The starting design is a nanobody that, as modelled, lies across a largely helical face of RsbW, a serine/threonine-protein kinase from Actinomycetes. All three CDR loops and part of the framework take part.

Target sequence: MTDAVVIEHSLHACVDPDCLGKVHALVEQLWAESVDVAEIDRILFESAVLEIAGNIVQHSVSDQPILCNLTLRIYPTRLEAVFCDTAEEAAVDVESATMPDDLAESGRGLAMTKRALDQLSYQREGHVNCWRLSRTRTG

Starting nanobody: QVQLVESGGGLVQAGDSLRLSCAASGRTDDIYWMGWFRQAPGKERERVASIYVRIGYTDYADSVKGRFTISRDNAKRTLYLQMNTLKPEDTAVYYCAAVDLGLKAYWGQGTQVTVSS

This is the structural model for those sequences.
């Protein structure tokens, strides 16, 4: 069995206060085209995607337009999201994020999000931040 | 570990309002997502409203946008659904749901809302 992409949708936008609405609309379009993703997978994946989008918006303080590309993919076995943006490098350590009681609020959100996913990673490539999310489907 | 109990359902006329409540008890501190679903007779359960607890983002099914409002009172550990301008097609059993840090989904037993024309 090949693990070929079943459905792929992308969004290209400037990062602004409306970003969460635009991201959510893309996720809704993804669900409308696939009826066989389990509800728990939908809830957890969309929650993770919105948390990362919120982090991008929160950390996008600039006089210049910040561009974001979001790609969402459904595979037979998993769900993927890739955010790439032109903001400054994120001051966050994704690998060390856990669920300790006294983490700062942004670190707590990432720790919760890591638990909803099989993989959450962040890389800076040149002048572009890239976040990669993956969740294995229960169904 | 989390128990959800809905209340506030009933029989009303079209155009009326109702406010549903969902009291959460048990280990509620790390709830990640909460929402309302409904199921009309002979139909599949559908998501009506969502709140993404950490970021505060809310979302609604198209059929209820502008009429329904989801909100949460953290101090009382209660989720609300304010339903305005009710229509007969809103008739359903309404369920509260939550997802916590243990990645477990919890459901209430449901509360009946009936809207007569």
């Amino acid at each position: 069995m090949t693990d070929a992409v079943v459905i792929e949708h992308s969004l290209h936008a400037c990062v602004d206060p409306d970003c969460l609405g635009k991201v959510h609309a893309l996720v809704e379009q993804l669900w409308a085209e696939s009826v066989d993703v389990a509800e728990i997978d939908r809830i957890l994946f969309e929650s993770a995607v919105l948390e990362i989008a919120g982090n991008i918006v929160q950390h996008s303080v600039s006089d210049q337009p910040i561009l974001c590309n979001l790609t969402l993919r459904i595979y037979p076995t998993r769900l993927e999201a890739v955010f790439c943006d032109t903001a400054e490098e994120a001051a966050v350590d994704v690998e060390s994020a856990t669920m300790p009681d006294d983490l700062a609020e942004s670190g707590r959100g990432l720790a919760m999000t890591k638990r909803a996913l099989d993989q959450l990673s962040y890389q800076r490539e040149g002048h572009v931040n890239c976040w990669r999310l993956s969740r294995t489907r229960t169904g | 570990q989390v128990q959800l109990v809905e209340s506030g359902g009933g029989l009303v006329q079209a155009g009326d309002s109702l406010r549903l409540s969902c009291a959460a008890s048990g280990r509620t501190d790390d709830i990640y997502w909460m929402g309302w679903f409904r199921q009309a007779p002979g139909k599949e359960r559908e998501r009506v409203a969502s709140i993404y607890v950490r970021i505060g983002y809310t979302d609604y099914a198209d059929s209820v946008k502008g009429r329904f409002t989801i909100s949460r009172d953290n101090a009382k550990r209660t989720l609300y659904l304010q339903m305005n301008t009710l229509k007969p097609e809103d008739t359903a059993v309404y369920y509260c749901a939550a997802v916590d840090l243990g990645l477990k989904a919890y459901w209430g037993q449901g509360t009946q809302v009936t809207v007569s024309s």

Residues are numbered sequentially along each chain, not by an antibody scheme. Every structure and effect described here comes from calculation, and none has been measured in the laboratory.

In CDR1, Tyr32 rests against the target's Ser47, Met112 and Ala116 and hydrogen-bonds to its Thr113, while Trp33 meets target Ile43. In CDR2, Tyr52, Ile55 and Tyr57 gather around target Leu50, Arg54 forms a salt bridge with target Glu51, and Asp59 hydrogen-bonds to target His24. CDR3 brings Val99, Leu101 and Leu103 to a nonpolar stretch that includes the target's Ile40, Ile43, Leu44 and Met112. From the framework, Phe37 touches target Glu39, and Arg47 pairs with both that glutamate and target Glu46.

Each round changes binder residues in the template, meaning the best design so far, and is judged against it. At first the template is the starting design.

Round 1 makes Tyr52→Glu/Tyr57→Lys in CDR2, and the variant comes out far behind in the prediction. In the template, Tyr52 hydrogen-bonds to target Glu46 and lies against that residue, Ser47 and Leu50. Tyr57 covers the target's Leu20, Gly21, His24 and Leu50. The variant cannot be placed reliably, so its contacts are unknown. Trading two rings for charged chains plausibly uncovers nonpolar surface and sets one carboxylate beside another, but the blame cannot be divided between the changes.

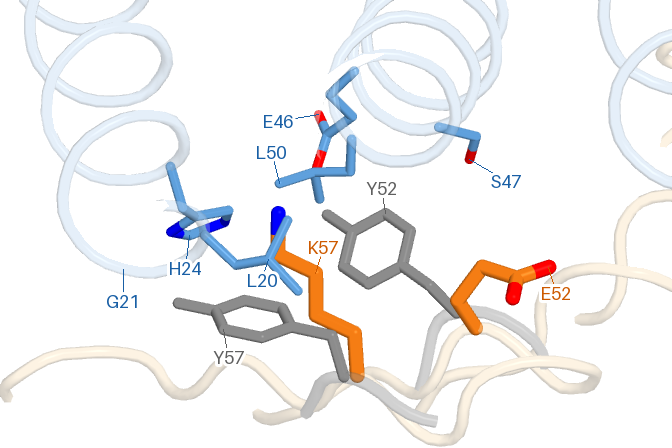
Tyr52→Glu/Tyr57→Lys laid onto the template's pose near target Leu20, His24, Glu46 and Leu50, with old side chains in gray, new ones in orange and target residues in blue. In every panel, a dashed line is a polar contact in that particular model; the text follows the consensus of the predictions, so the two can differ.

Round 2 tries Ile55→Leu, also in CDR2, and the predicted effect is neutral. Leucine touches the target's Leu50 and Glu51 just as isoleucine does, and binder Tyr32 picks up a contact with target Leu44. The two isomers have the same size and nonpolar character, which seems to be enough here. The template keeps Ile55.

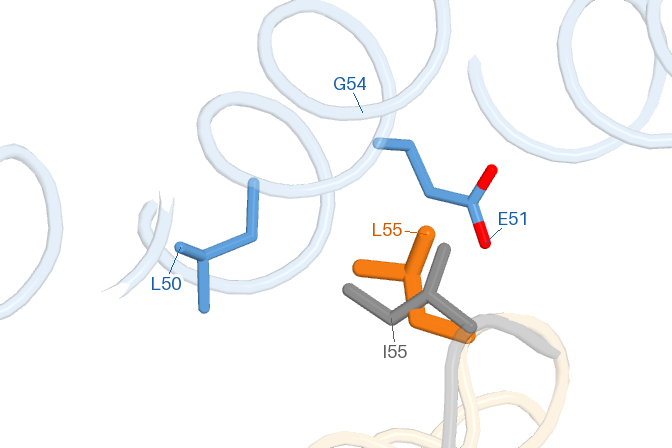
Ile55→Leu beside the target's Leu50, Glu51 and Gly54.

In round 3, Ile55→Thr is strongly disfavored by the calculation. No dependable pose is found. Threonine keeps the branching of isoleucine but is shorter and carries a hydroxyl, so it would cover target Leu50 less well. Taken with round 2, this suggests that nonpolar bulk matters more at this position than where the side chain branches.

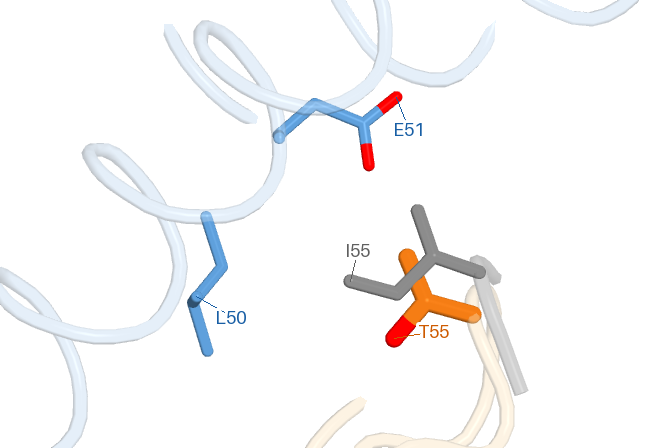
Ile55→Thr with target Leu50 and Glu51.

Round 4 combines Tyr32→Gly/Tyr57→Val, and the predicted effect is negative. Glycine only grazes target Met112, giving up the tyrosine's contacts with Ser47, Thr113 and Ala116. Valine still reaches the target's His24 and Leu50, but no longer Leu20 or Gly21. Binder Arg47 also loses its salt bridge to target Glu46. A new hydrogen bond from the backbone of binder Thr58 to target His24, and a contact between binder Asp59 and target Glu28, evidently do not compensate. Both changes shrink the interface, and either could account for the setback.

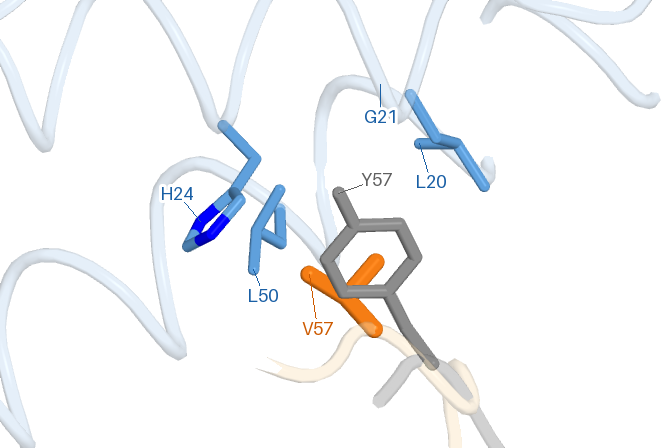
The Tyr57→Val change among target Leu20, Gly21, His24 and Leu50.

Round 5 turns to CDR3 with Ala105→Val, which falls far behind in the prediction. The alanine only brushes target Ile40, and the variant has no trustworthy pose. So light a contact does not explain so large an effect. Valine branches at the β-carbon, right next to the backbone, and may crowd its neighbors or alter the shape of the loop.

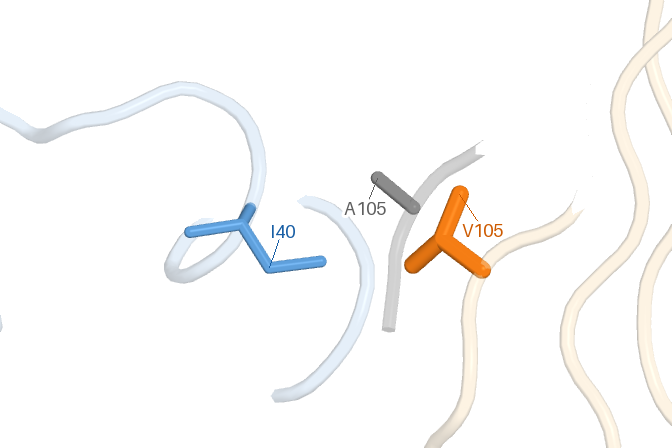
Ala105→Val next to target Ile40.

The changes in round 6 are Val99→Trp/Leu103→Ala, and the calculation heavily disfavors them. In the template, Val99 nestles among the target's Ile40, Ile43 and Leu44, and Leu103 adds to the cover on Leu44. The variant's position is too uncertain to read. Tryptophan may be too large for a space that valine fills, while alanine would withdraw nonpolar contact nearby; the round does not separate these possibilities.

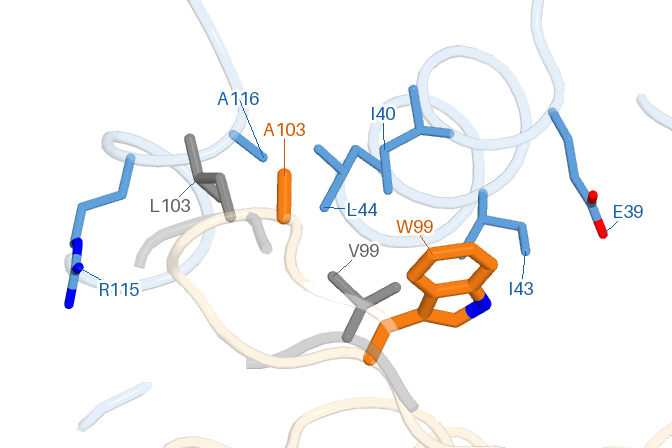
Val99→Trp/Leu103→Ala facing target Ile40, Ile43, Leu44, Arg115 and Ala116.

With Tyr32→Arg, round 7 comes out about level in the prediction. The arginine leaves the tyrosine's site around target Met112 and forms a salt bridge with target Glu51, and the whole pose shifts. Binder Phe37 gains a contact with target Ile43, and binder Arg54 a hydrogen bond to target Gln58. Against this, binder Arg27 comes near the like charge of target Arg108, and the binder loses the links from Arg47 to target Glu46, from Tyr52 to target Ser47, and from Arg54 to the backbone of target Glu105. Gains and losses appear to cancel, a reminder that a new salt bridge has to be weighed with everything that moves around it. Tyr32 stays in the template.

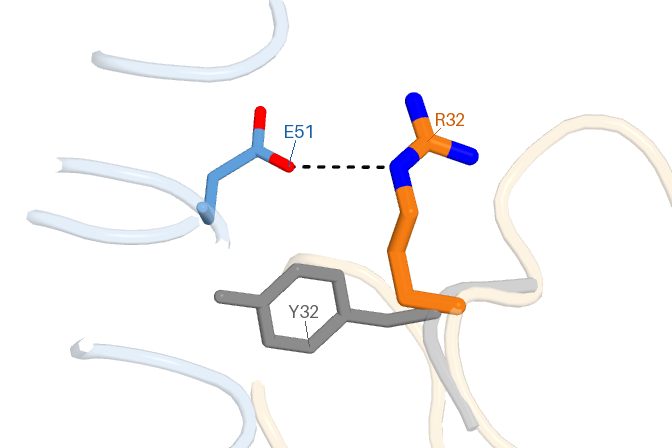
Tyr32→Arg with target Glu51, the old binder laid onto the new pose.

Round 8 tests Tyr52→His on its own, with a strongly negative predicted effect. The calculation cannot settle on a placement. Histidine is aromatic and can form hydrogen bonds, but it is shorter and more polar than tyrosine. It probably cannot both reach target Glu46 and cover Ser47 and Leu50.

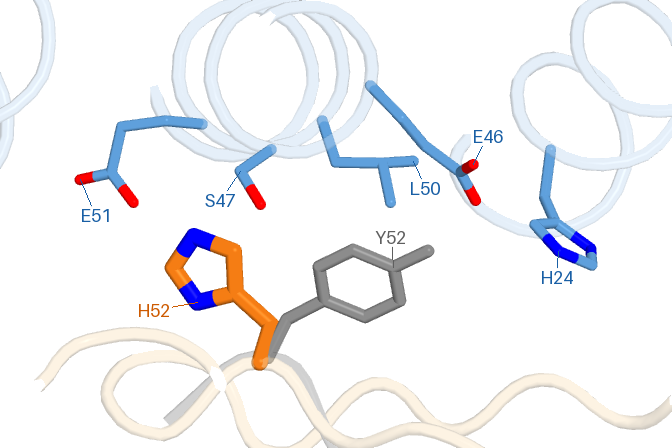
Tyr52→His among the target's His24, Glu46, Ser47, Leu50 and Glu51.

Round 9 puts Tyr52→Thr at the same position, and this too comes out far behind in the prediction, again without a credible pose. Threonine has a hydroxyl, but holds it close to the backbone and offers no ring. The replacements tried here all suggest that the site needs the whole tyrosine: a broad face for target Leu50 and a hydroxyl at the far end for target Glu46.

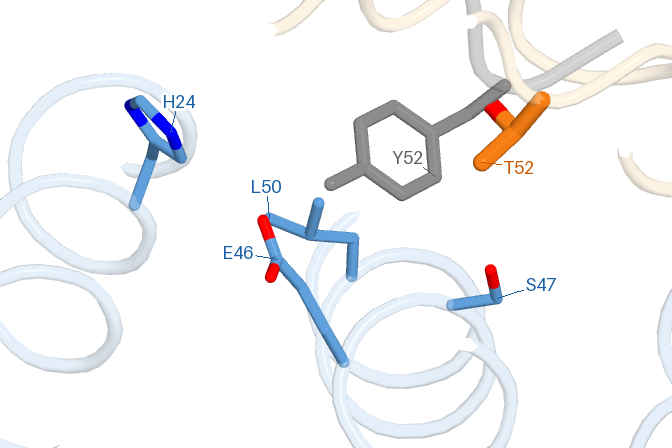
Tyr52→Thr near target His24, Glu46, Ser47 and Leu50.

In round 10, the calculation strongly disfavors Tyr57→Ile. With no reliable pose to inspect, we can only infer that nonpolar character alone is insufficient, and that a flat ring suits the surface around target Gly21 and His24. Glycine has no side chain, so a ring can lie close against the helix there. The contacts do not explain why the valine variant of round 4, which also lacks Tyr32, suffers less.

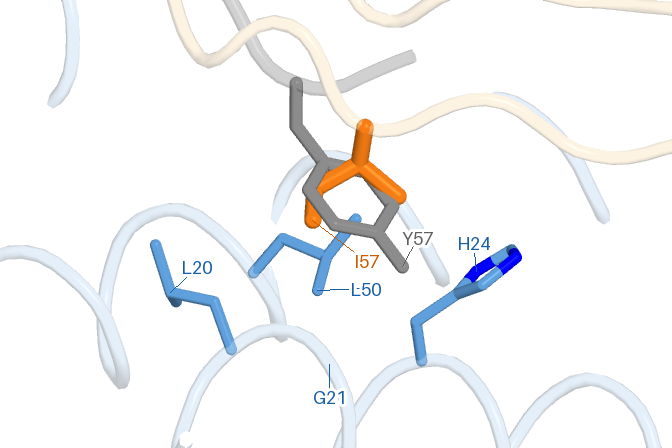
Ile in place of Tyr57, by the target's Leu20, Gly21, His24 and Leu50.

Round 11 pairs Arg54→His/Tyr57→Thr, and the predicted effect is sharply negative. Besides its salt bridge to target Glu51, Arg54 hydrogen-bonds to the backbone of target Glu105 and lies along Gly109 and Met112, close to the like charge of Arg108. Histidine, short and mostly uncharged, is unlikely to do the same work, though the variant's pose is too doubtful to tell. Since replacing Tyr57 can be very costly by itself, this round does not establish how much Arg54 matters.

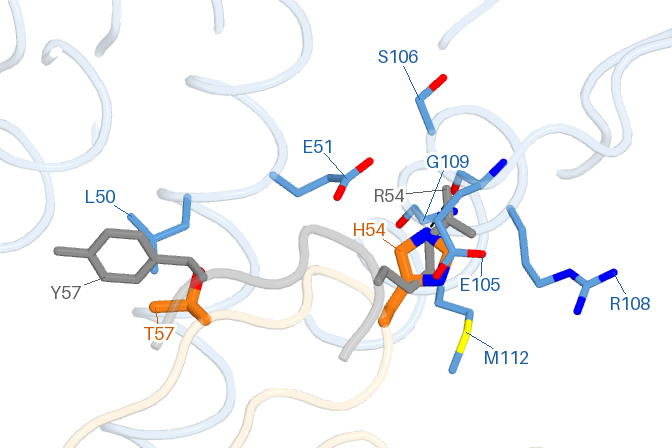
Arg54→His/Tyr57→Thr with target Leu50, Glu51, Glu105, Arg108, Gly109 and Met112.

Round 12 makes Tyr32→Phe, which comes out ahead in the prediction. Removing the hydroxyl costs the hydrogen bond to target Thr113, and the Ala116 contact goes too. The ring keeps the target's Ser47 and Met112 and now meets its Leu44, while binder Arg54 gains a contact with target Arg108. A buried hydroxyl must repay the cost of leaving water, and in these largely nonpolar surroundings the plain ring seems the better fit. The Phe32 variant becomes the template.

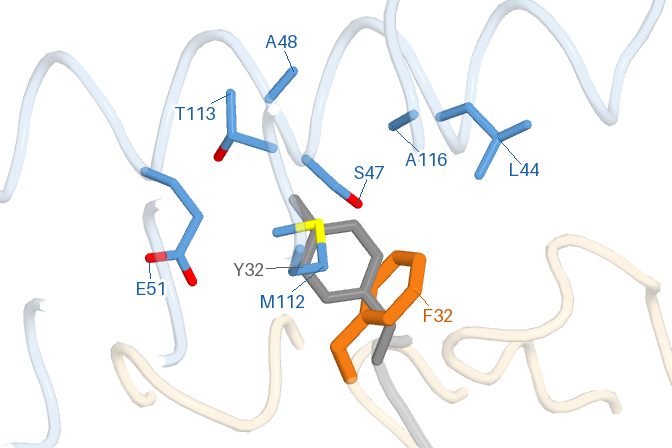
Tyr32→Phe amid target Leu44, Ser47, Met112, Thr113 and Ala116.

Round 13 introduces Leu101→Asp in CDR3, and the calculation has no clear preference. In the current template, Leu101 touches the target's Met99 and Met112 and makes a backbone hydrogen bond to target Arg115. Aspartate keeps that bond and gives up the methionines, instead lying against Arg115 and forming a salt bridge with it. Nonpolar contact and charge pairing seem to be worth about the same here. Leu101 is retained.

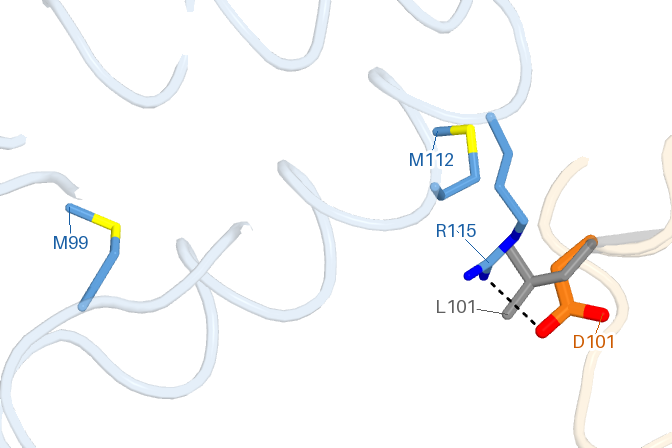
Leu101→Asp by the target's Met99, Met112 and Arg115.

For round 14, Val99→Leu, the predicted effect is large and negative. Binder Val99 now sits against target Ile40 and Ile43, and the leucine variant yields no convincing pose. Leucine is just one carbon larger, but it reaches farther and branches differently. The likely lesson is that this spot is tight and selects for shape.

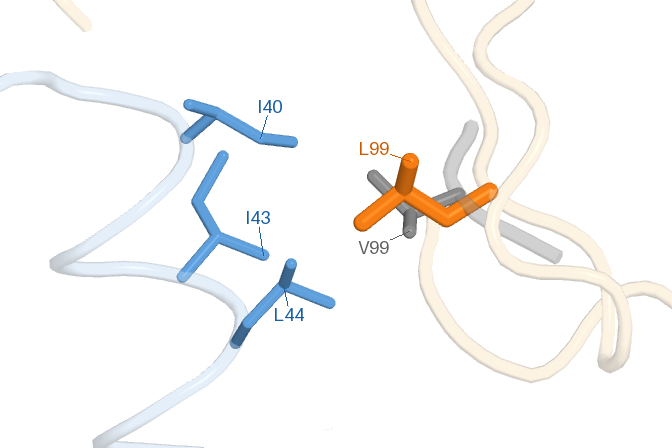
Val99→Leu against target Ile40, Ile43 and Leu44.

Round 15 brings Val99→Pro/Leu103→Ile, and the pair trails far behind in the prediction. In this template, Leu103 spans the target's Leu44, Arg115 and Ala116; where either new residue would sit is uncertain. Proline restricts the backbone and removes an amide hydrogen, while isoleucine moves a branch toward the backbone, so either could distort CDR3. Leu103 has only been changed together with Val99, which leaves its own tolerance unknown.

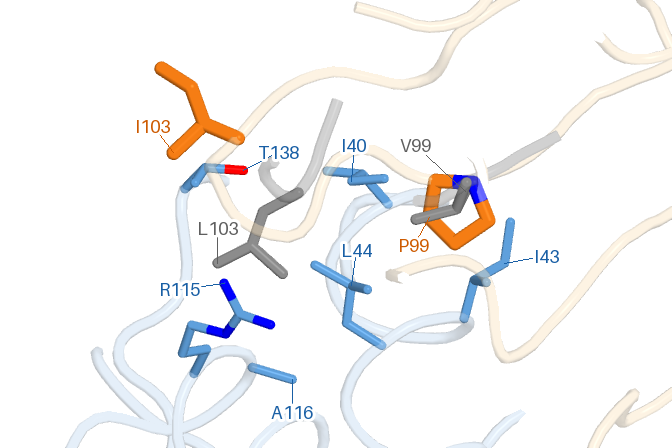
Val99→Pro/Leu103→Ile near target Ile40, Ile43, Leu44, Arg115 and Ala116.

Round 16 tries Asp29→Gly in CDR1, which leaves the prediction essentially unchanged. Both residues make only glancing contact with target Arg108. Binder Arg54 is no longer close to that positive charge, but no benefit shows. Position 29 appears to be peripheral, and the template keeps its aspartate.

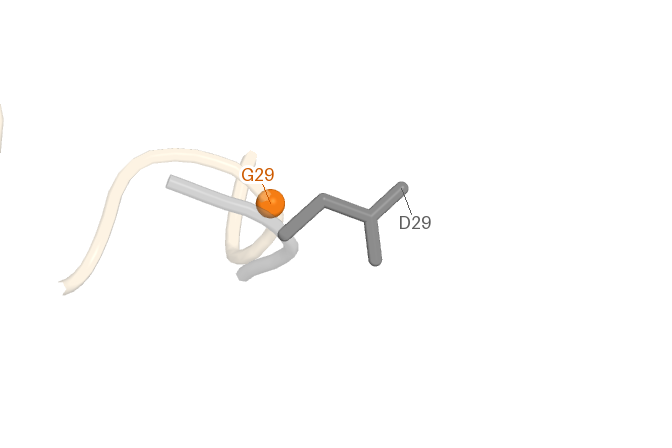
Asp29→Gly, with no target residue near enough to be drawn.

In round 17, Ile55→Leu/Ala105→Leu is favored by the calculation. Leu55 touches the target's Leu50 and Glu51, whereas isoleucine in this template reaches only Leu50. Leu105 replaces a faint contact with target Ile40 by fuller ones with Glu39 and Ile43. Binder Arg54 again ends up away from target Arg108.

Because Ile55→Leu was neutral in round 2, it is tempting to credit Leu105, but that test used the earlier template, and the gain belongs to the pair. The contrast with valine in round 5 suggests that position 105 accepts a side chain that branches farther out and can reach the target helix. Both changes are carried forward.

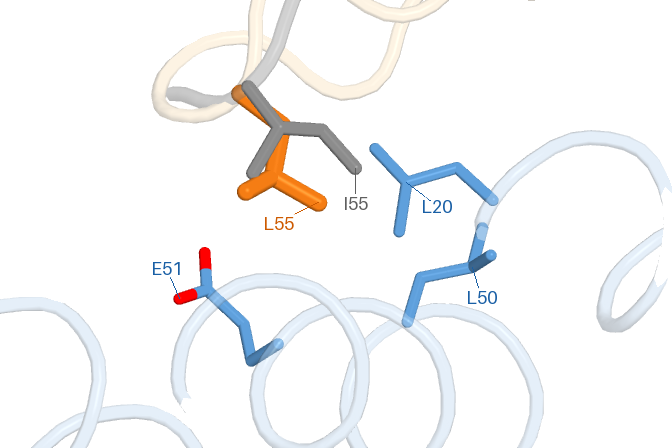
The Ile55→Leu change with target Leu20, Leu50 and Glu51.

The best design overall therefore carries Tyr32→Phe/Ile55→Leu/Ala105→Leu. It comes out far ahead of the starting design in the prediction, and its interface is modelled with confidence.

Final nanobody: QVQLVESGGGLVQAGDSLRLSCAASGRTDDIFWMGWFRQAPGKERERVASIYVRLGYTDYADSVKGRFTISRDNAKRTLYLQMNTLKPEDTAVYYCAAVDLGLKLYWGQGTQVTVSS

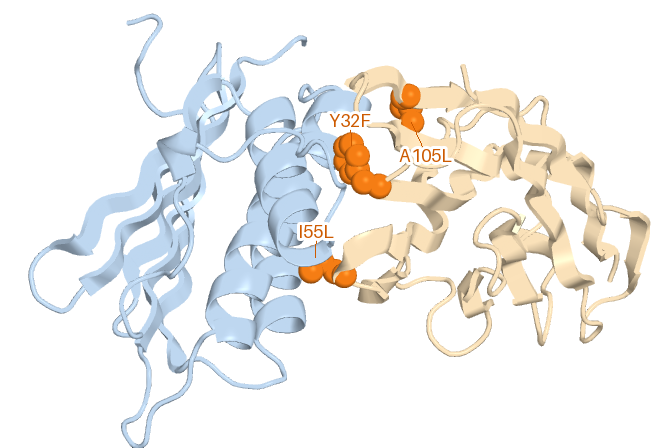
The whole final complex, with the target in pale blue, the binder in pale orange and the side chains that differ from the start as orange spheres.

What this target wants, according to the predictions, is closely fitted aromatic and aliphatic cover along the helix running from its Glu39 to Glu51 and on the surfaces to either side. They favor tyrosine at binder position 52, which in the final model hydrogen-bonds to target His24 and Glu46, and tyrosine at 57, over target Leu20, Gly21 and His24. They also favor phenylalanine at 32 against target Leu44 and Met112, a leucine-sized nonpolar residue at 55 against target Leu50, and compact valine at 99 against target Ile40 and Ile43. Leucine at 105 is favored in company with Leu55. Binder Arg47 and Arg54 pair with the target's glutamates and Leu103 covers its Leu44, although none is tested alone.

There is latitude at binder position 29, and at 101, where leucine and aspartate serve about equally. The predictions advise against giving up either CDR2 tyrosine, putting a small polar residue at 55, enlarging Val99, or placing β-branched valine at 105. They show no net reward for the added salt bridges, each of which displaces existing contacts.